# Shaping a nanobody against the RGS domain of human RGS2

A phenylalanine sits in a short loop between helices of the RGS domain of human Regulator of G-protein signaling 2 (RGS2), an aromatic ring in a stretch otherwise rich in glutamates. This domain is the target, and the binder is a nanobody (VHH) of 122 residues. Nothing here has been tested at the bench: all structures and all effects on binding are computed predictions.

Target sequence: AFDELLASKYGLAAFRAFLKSEFCEENIEFWLACEDFKKTKSPQKLSSKARKIYTDFIEKEAPKEINIDFQTKTLIAQNIQEATSGCFTTAQKRVYSLMENNSYPRFLESEFYQDLC

Starting nanobody: QVQLVESGGALVQPGGSLRLSCAASGFHVIDSILRWYRQAPGKEREWVAGIAPREHRKSYEDSVEGRFTISRDDARNTVYLQMNSLKPEDTAVYYCTKADYDKDVGIMDEYWGQGTQVTVSS

Predicted complex (target, then binder):
């Protein structure tokens, strides 16, 4: 299952390599950054991490811009000024669903998965 | 009609260099994900390198990074793979591919060339 793949050290590494080959590694990078963000307890660090995630993955023409709808981007932009642990949850769920529905089935048929086994 | 025709495969000595070409028709290389794959005798095909549409973002498999360079020439609608410091383990049939991408669906279709043989002889 996809959640088991992401929990596996070797599985995650193989999946990241697969996504790199498809130019969509920003999806797993964003997902992992959001997991780290949710573990952050310091309000000061939370704010700085939120801005980093925003500039790397969310704002228009970000270097690793993820594929999410305009409304979600707008809400994130409004909320990063007073970032909470949940400000990326909607975007994270959409990126997870995209990977599970599109990338994961192709990964299972790829050499990256075959090499893992 | 999407077509990809690879050329430039040859027999080379270890440490040598070779440049593969992939002539594309039926689409513009600047608008697609272009990738090189290879398949060594008795092995599964493996991804080698890729280049993103409209950007010069490039990506390489770890064992070729620093030795191989992917590029494209939009005017000639052609993709290249410059291979330097060739090793016997680089011996394979090299394939050029085009992937269609849809924002909502992801990668949809992938088109393959016929391949070109590269042999690195010790």
């Amino acid at each position: 299952a996809f959640d088991e793949l992401l929990a596996s050290k070797y599985g995650l590494a193989a999946f990241r390599a697969f996504l790199k080959s498809e130019f969509c590694e920003e999806n797993i990078e964003f997902w992992l950054a959001c997991e780290d963000f949710k573990k952050t307890k310091s309000p000061q660090k939370l704010s700085s991490k939120a801005r980093k995630i925003y500039t790397d993955f969310i704002e228009k023409e970000a270097p690793k811009e993820i594929n999410i709808d305009f409304q979600t981007k707008t809400l994130i932009a409004q909320n990063i000024q007073e970032a909470t642990s949940g400000c990326f949850t909607t975007a994270q769920k959409r990126v997870y669903s995209l990977m599970e529905n599109n990338s994961y089935p192709r990964f299972l048929e790829s050499e990256f998965y075959q090499d893992l086994c | 009609q999407v077509q990809l025709v690879e050329s430039g495969g040859a027999l080379v000595q270890p440490g040598g260099s070779l440049r593969l070409s992939c002539a594309a028709s039926g689409f513009h290389v600047i608008d697609s994900i272009l990738r090189w794959y290879r398949q060594a005798p008795g092995k599964e095909r493996e991804w080698v390198a890729g280049i993103a549409p409209r950007e010069h973002r490039k990506s390489y498999e770890d064992s070729v990074e620093g030795r191989f360079t992917i590029s494209r020439d939009d005017a000639r609608n052609t993709v290249y793979l410059q291979m330097n410091s060739l090793k016997p383990e680089d011996t394979a049939v090299y394939y050029c591919t085009k992937a269609d991408y849809d924002k909502d669906v992801g990668i949809m279709d992938e088109y393959w060339g016929q391949g070109t043989q590269v042999t690195v002889s010790s």

Residues are numbered sequentially along each chain, without an antibody numbering scheme. Each round applies one or two swaps to the best design so far and is judged against it. Swapped residues always belong to the binder.

## 1. A52I+Y101N

A52I enlarges a CDR2 side chain, and Y101N replaces a CDR3 ring with a small amide. The starting design has no reliable placement on the target, so neither old residue has assignable contacts. The variant is predicted to bind the target worse. It cannot be placed with confidence either, leaving the decline unexplained, and the starting design is kept.

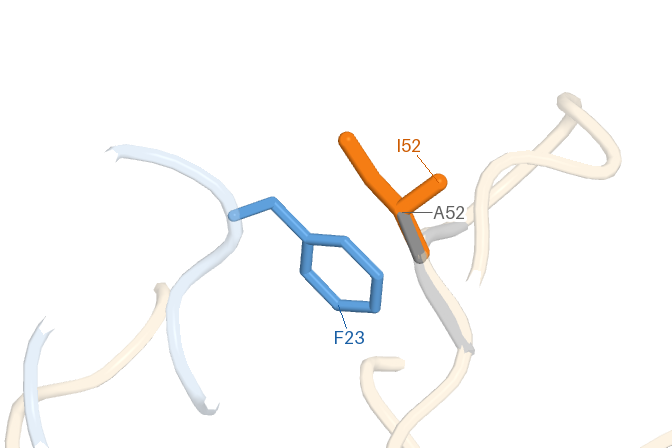
A52I near target F23, with the old binder laid onto the new pose, the old side chain in gray, the new one in orange and the target in blue. Each close-up shows one of several predicted models, with close polar atoms joined by dashes; the text counts only contacts that most of the models share.

## 2. D104G+I107P

Both swaps fall in CDR3, where D104 and I107 have no defined partners. The mutant is expected to bind far more avidly than the starting design and becomes the best design so far.

The nanobody now takes a definite pose, with the G104 backbone hydrogen-bonded to target N27 and P107 resting against target E22. Glycine may ease a tight turn and removes a negative charge near an acidic surface, while proline may stiffen the loop. Their contributions cannot be separated.

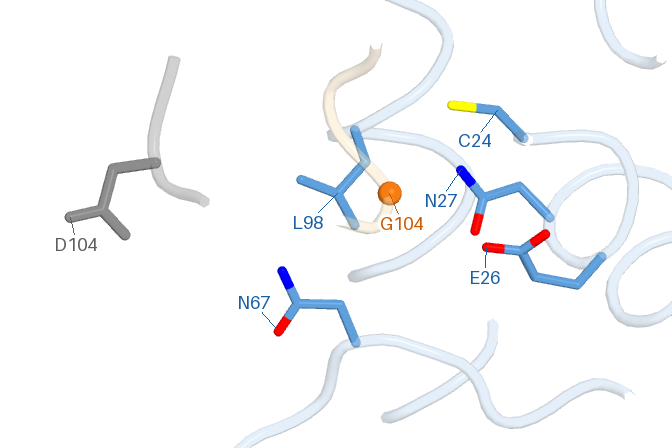
D104G among target C24, E26, N27, N67 and L98, with the old binder laid onto the new pose.

## 3. R57Y+K58I

In CDR2, R57 lies against target F23 and hydrogen-bonds to its backbone, while K58 only grazes it. If R57Y+K58I is made, predicted binding stays roughly put, and the swaps are not kept.

Y57 still covers target F23 and hydrogen-bonds to target E25. Elsewhere, binder S59 loses its bond to the backbone of target K20, and binder E44 approaches the like-charged target D115. Gains and losses plausibly cancel.

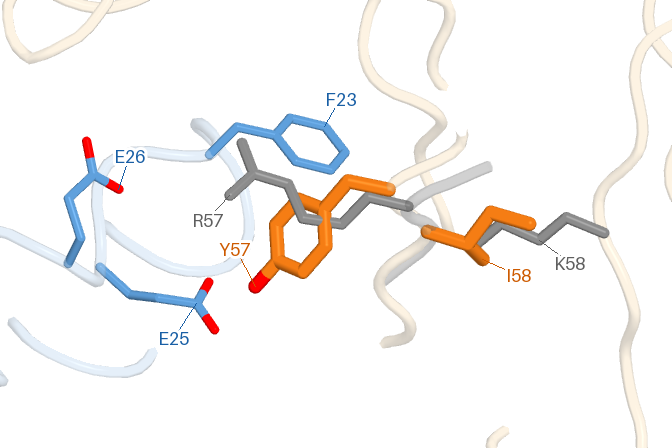
R57Y+K58I beside target F23, E25 and E26.

## 4. K103H

K103 in CDR3 forms a salt bridge with target E26, leans on target E65 and hydrogen-bonds to that residue's backbone. Its own backbone bonds to target N67. Should K103H be made, recognition is predicted to continue essentially unaltered, so lysine stays.

Histidine preserves the bonds to target E65 and N67, trades the salt bridge for a hydrogen bond, and packs against target I66 and N67. Binder S59 slips off target K20. The backbone interactions here seem to matter more than the charge.

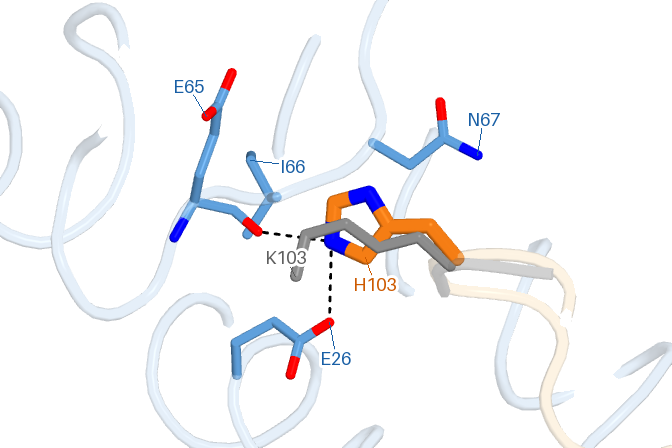
K103H with target E26, E65, I66 and N67.

## 5. A52L+Y101W

A52 in CDR2 and Y101 in CDR3 both touch target F23, and the tyrosine also hydrogen-bonds to its backbone. With A52L+Y101W, predicted binding goes up, and both swaps are carried forward.

L52 and W101 remain against target F23, and the tryptophan bonds to the backbone of target E22 instead. Binder S59 gives up its contacts with target K20. Larger nonpolar side chains probably bury the phenylalanine more fully, although this round cannot apportion the gain.

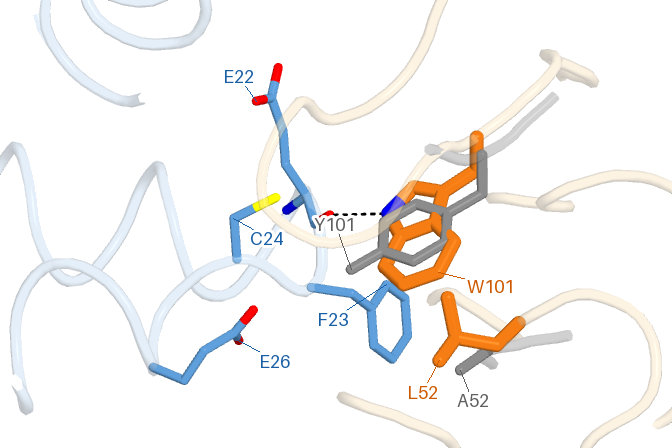
A52L+Y101W around target E22, F23, C24 and E26.

## 6. R35H+V105Y

R35 in CDR1 hydrogen-bonds to the backbone of target S21. V105 in CDR3 sits against target N102, with its backbone bonded to target R106. Carrying R35H+V105Y, the binder is predicted to attach far less firmly, and the pair is dropped.

No trustworthy pose remains. Histidine may be too short to replace the arginine, or tyrosine may be awkward in the valine's place, but there are no contacts to decide between these readings.

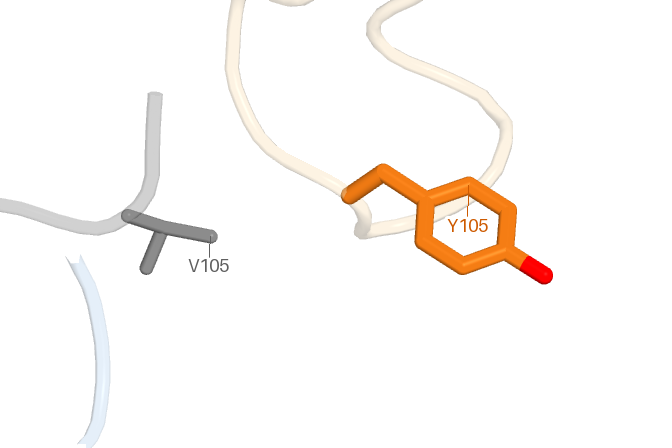
V105Y, with the old binder laid onto the new pose and no target residue close enough to draw.

## 7. L34M+W101Y

L34 in CDR1 has no persistent contact with the target. W101, which returns to tyrosine, touches target F23 and bonds to the backbone of target E22. The variant is predicted to bind worse and is set aside.

M34 likewise finds no steady partner. Y101 keeps the ring contact but moves its hydrogen bond back to the backbone of target F23, and binder W47 loses touch with target F112. The reversion is the likelier cause, though an indirect effect of methionine is possible.

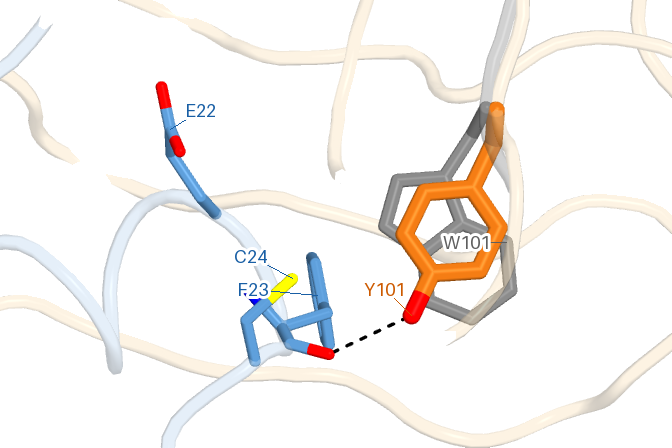
W101Y beside target E22, F23 and C24.

## 8. K58T+M108E

K58 in CDR2 merely brushes target F23, and M108 in CDR3 makes no lasting contact. The mutant is expected to bind far less avidly than the best design so far and is discarded.

The nanobody can no longer be placed reliably, which the old contacts do not explain. A new glutamate might be repelled by the acidic site, or either swap might disturb the shape of its loop.

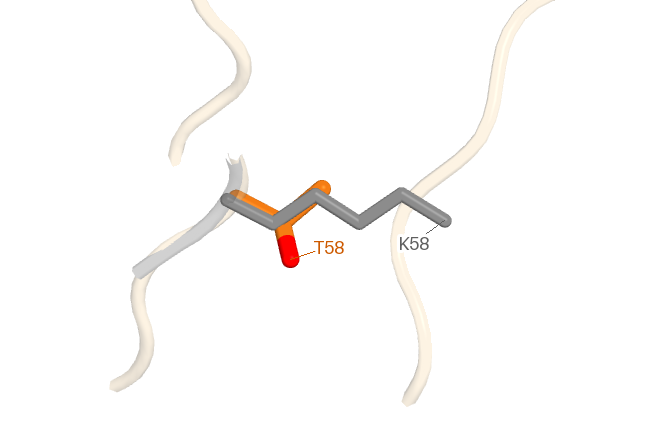
K58T, with the old binder laid onto the new pose and no target residue near enough to show.

## 9. L52M+K103H

L52 rests on target F23, while K103 engages target E65 and, through its backbone, target N67. If L52M+K103H is made, modelled binding stays about level, and neither swap is adopted.

M52 maintains the contact with target F23. H103 retains the hydrogen bonds and adds packing against target I66 and N67, while binder S59 regains contact with target K20. Methionine appears to be an adequate nonpolar substitute, and histidine is tolerated as in round 4.

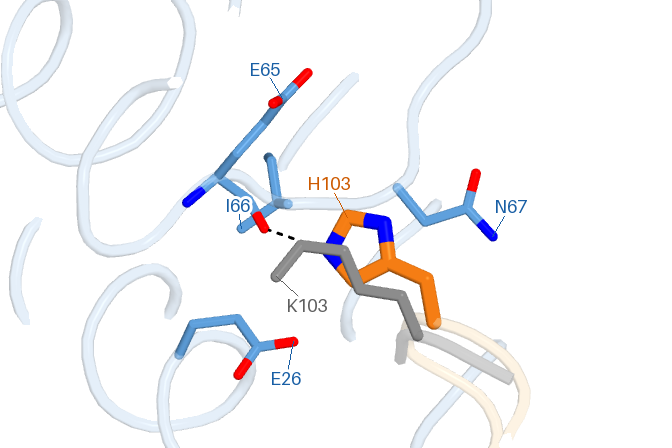
K103H against target E26, E65, I66 and N67.

## 10. R35Y+L52V

These swaps replace the arginine that bonds to the backbone of target S21 and shorten the leucine lying on target F23. Should both be made, recognition is predicted to deteriorate sharply, so neither is kept.

Y35 and V52 reproduce those contacts, and binder S59 gains a bond to the backbone of target K20. However, binder W47 parts from target K20 and F112, and binder R57 stops packing against target F23. Either swap may shift how the nanobody sits, at a cost to neighbouring contacts.

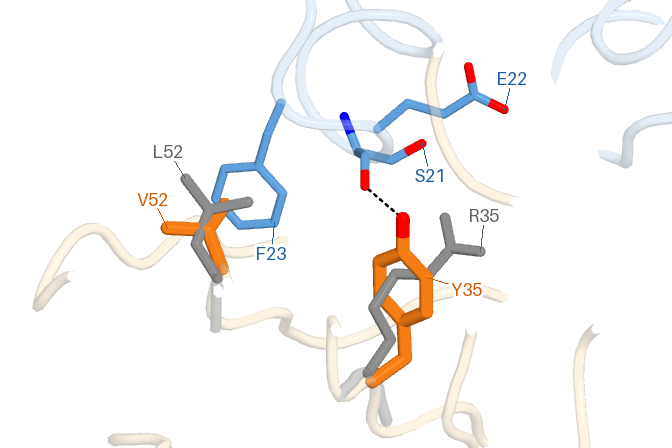
R35Y+L52V with target S21, E22 and F23.

## 11. G104L

G104 in CDR3 has no side chain and meets target N27 through a backbone hydrogen bond. With leucine in its place, predicted binding falls steeply, and glycine is retained.

L104 reaches target N67 and L98, but the bond to target N27 disappears. Binder K103 moves from target E65 toward N67, and binder V105 leaves target N102. A new salt bridge from binder R57 to target E26 does not compensate. The added bulk seems to push CDR3 out of position.

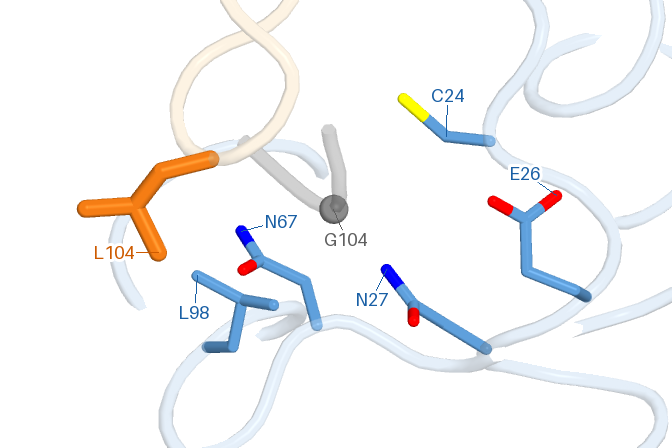
G104L among target C24, E26, N27, N67 and L98.

## 12. V105L

This swap lengthens the valine that contacts target N102 and bonds through its backbone to target R106. Carrying V105L, the binder is expected to attach much less firmly, and the swap is rejected.

L105 keeps the backbone bond but loses target N102. Binder K103 shifts its packing from target E65 to I66 and N67 and forfeits its backbone bond to the latter. Binder W47 leaves target F112, while binder R57 gains a salt bridge with target E26. Leucine branches farther from the backbone than valine, a shape that may fit poorly here.

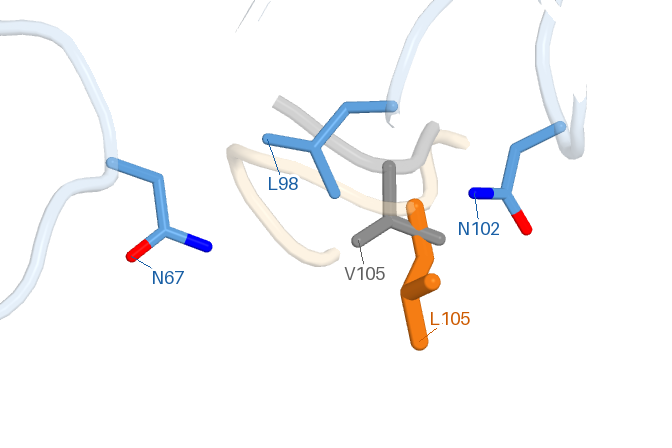
V105L beside target N67, L98 and N102.

## 13. I51M+V105Y

I51 in CDR2 has only glancing contact with target F23, and V105 again starts against target N102 and R106. The variant is predicted to bind about as well, leaving the best design so far unchanged.

M51 remains peripheral. Y105 preserves the valine's contacts, extends to target L98 and hydrogen-bonds to target R94. Size alone therefore seems not to explain the leucine result, and R35H becomes the likelier source of the loss in round 6.

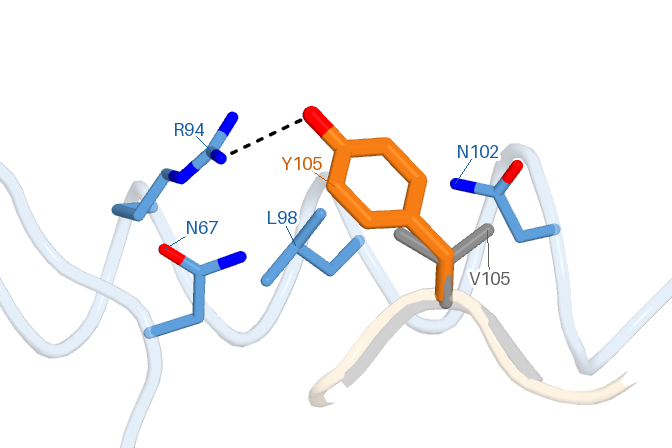
V105Y with target N67, R94, L98 and N102.

## 14. W101Y+K103R

Within CDR3, W101 contacts target F23 and the backbone of target E22, while K103 bonds to target N67 and the backbone of target E65. The mutant is expected to bind less avidly than the best design so far and is not retained.

Y101 again bonds to the backbone of target F23, and R103 exchanges the bond to target E65's backbone for a salt bridge with its side chain. Binder E46 gains target E111 and binder R57 pairs with target E26, but binder W47 loses target F112. The resemblance to round 7 suggests that removing tryptophan is costly, although arginine is not tested alone.

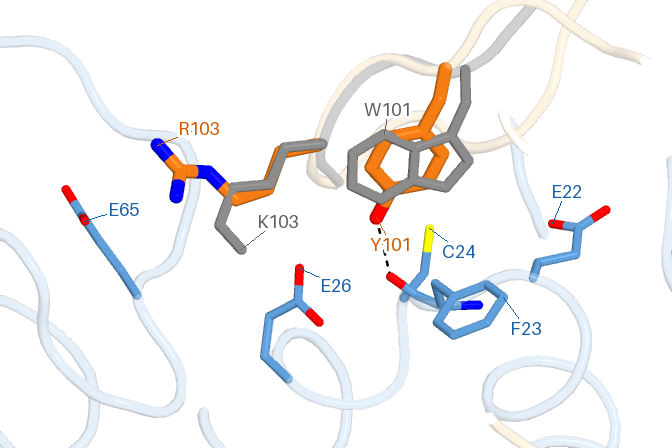
W101Y+K103R near target E22, F23, C24, E26 and E65.

## 15. I33L

I33 in CDR1 lies against target F23, and leucine changes its branching without changing its size. If I33L is made, predicted binding goes up, and this becomes the best design so far.

L33 touches the same residue, so the contacts alone do not explain the gain. Leucine may simply follow the surface of the ring more closely.

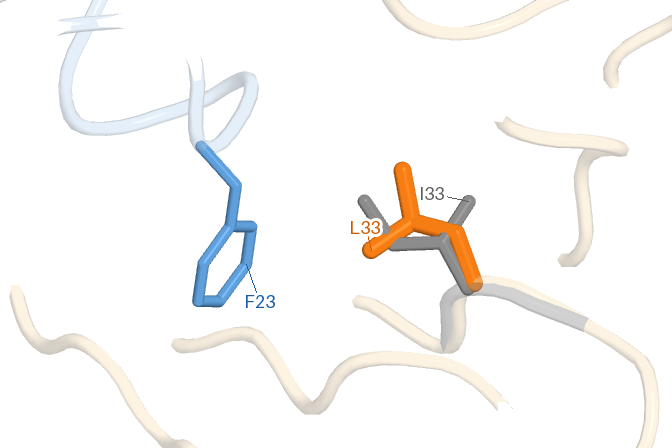
I33L against target F23.

## 16. K103H+G106H

K103 holds target E65 and N67, while G106, also in CDR3, only skims target E22, C24 and R106. Should both become histidine, recognition is predicted to deteriorate greatly, and the pair is dropped.

H103 behaves much as before, and H106 presses against target R106. Binder G104 loses its bond to target N27, and binder R57 loses both its packing on target F23 and a salt bridge with target E25. Since K103H is tolerated in earlier designs, crowding by H106 is the more probable cause.

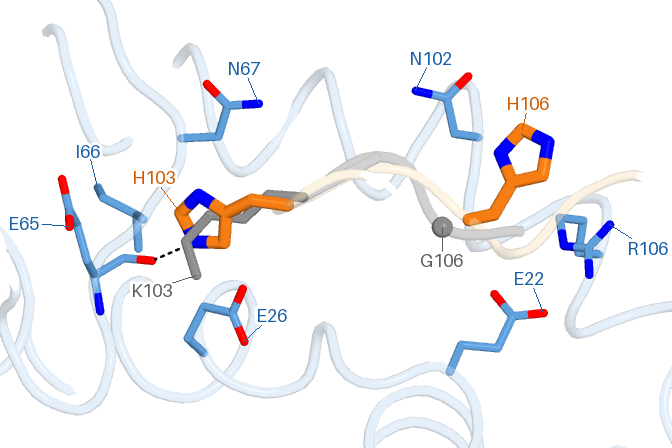
K103H+G106H among target E22, E26, E65, I66, N67, N102 and R106.

## 17. S59E+V105N

S59 in CDR2 now rests against target F23, and V105 retains its contacts with target N102 and R106. For S59E+V105N, computed binding goes down, and both old residues stay.

E59 touches target K20 and F23. N105 keeps the backbone bond but hydrogen-bonds to target N102 instead of packing against it. Binder R57 loses its salt bridge with target E25. The added acid may disturb that pairing, or position 105 may miss its nonpolar contact.

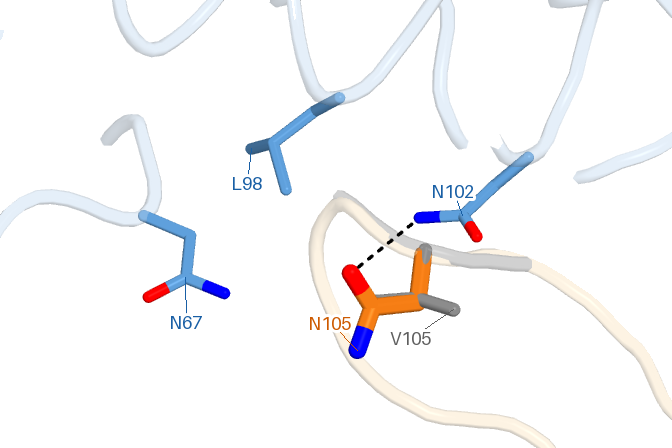
V105N beside target N67, L98 and N102.

## 18. R57S+S59W

Both CDR2 residues contact target F23, and R57 also forms the salt bridge with target E25. The variant is predicted to bind far worse and is discarded.

S57 scarcely reaches the phenylalanine and cannot form a salt bridge. W59 spreads over target K20, F23 and E25, while binder W47 and Y60 lose their hold on target K20. Losing the arginine, wedging in a large ring, or both could account for the decline.

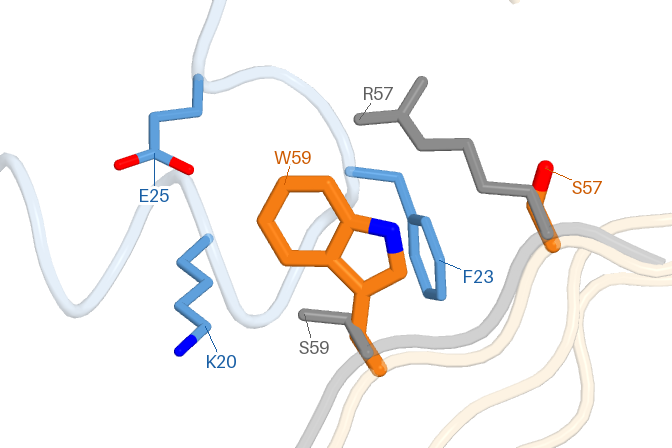
R57S+S59W with target K20, F23 and E25.

## 19. L34M+V105I

L34 still has no steady partner, and V105 meets target N102 with its side chain and target R106 with its backbone. Carrying L34M+V105I, the binder is predicted to attach with about equal firmness, so the swaps are not adopted.

M34 makes no lasting contact, and I105 preserves the valine's interactions, perhaps because it branches at the same carbon. The apparent tolerance of methionine also points toward W101Y as the cause of the loss in round 7.

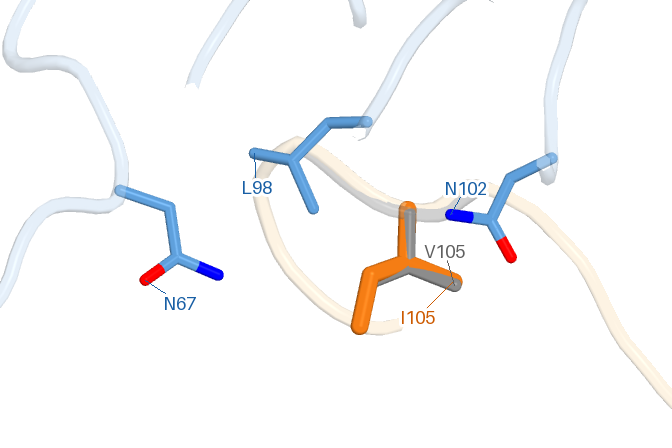
V105I near target N67, L98 and N102.

## The resulting design

The best design overall comes from round 15. It carries I33L+A52L+Y101W+D104G+I107P, has a confidently modelled interface, and is predicted to bind far better than the starting nanobody.

Final sequence: QVQLVESGGALVQPGGSLRLSCAASGFHVIDSLLRWYRQAPGKEREWVAGILPREHRKSYEDSVEGRFTISRDDARNTVYLQMNSLKPEDTAVYYCTKADWDKGVGPMDEYWGQGTQVTVSS

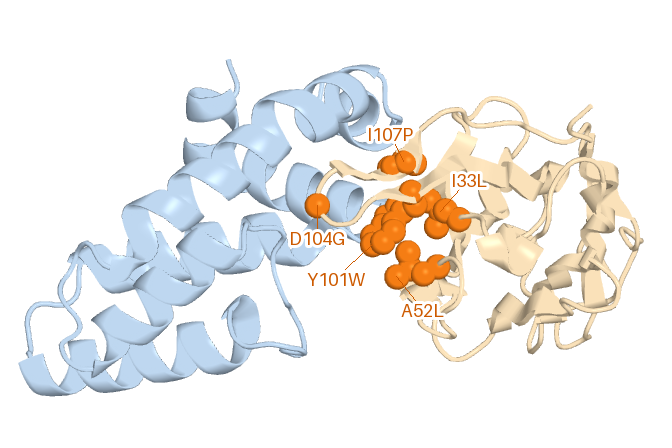
The whole final complex, with the target in pale blue, the binder in pale orange and the side chains that differ from the start as orange spheres.

## What this target wants from a binder

The predictions favor a largely nonpolar enclosure for target F23, built from all three CDRs: leucine at binder position 33, leucine or methionine at 52, and tryptophan at 101, which also bonds to the backbone of target E22. Binder R57 and a small S59 complete the rim. Position 57 appears to need a side chain that reaches both target F23 and E25, as arginine and tyrosine do.

In CDR3, they favor G104, G106 and P107, in a loop whose backbone bonds to target N27, N67 and R106. Binder position 103 accepts lysine or histidine. Position 105 accepts valine, isoleucine or tyrosine, all of which pack against target N102. Outside this loop, binder R35 bonds to the backbone of target S21, and framework residues E44, E46, W47, Y60 and D62 extend the interface across target K20, S21, E111 and Q114.

The clearest swaps to avoid are G104L and V105L, each of which sharply lowers predicted binding on its own. Paired swaps give less certain warnings against replacing binder R35 or W101, enlarging G106 or S59, shortening R57 or L52, placing asparagine at 105, and combining K58T with M108E. Overall, the predictions favor a close fit around the target's phenylalanine that leaves the CDR3 backbone undisturbed.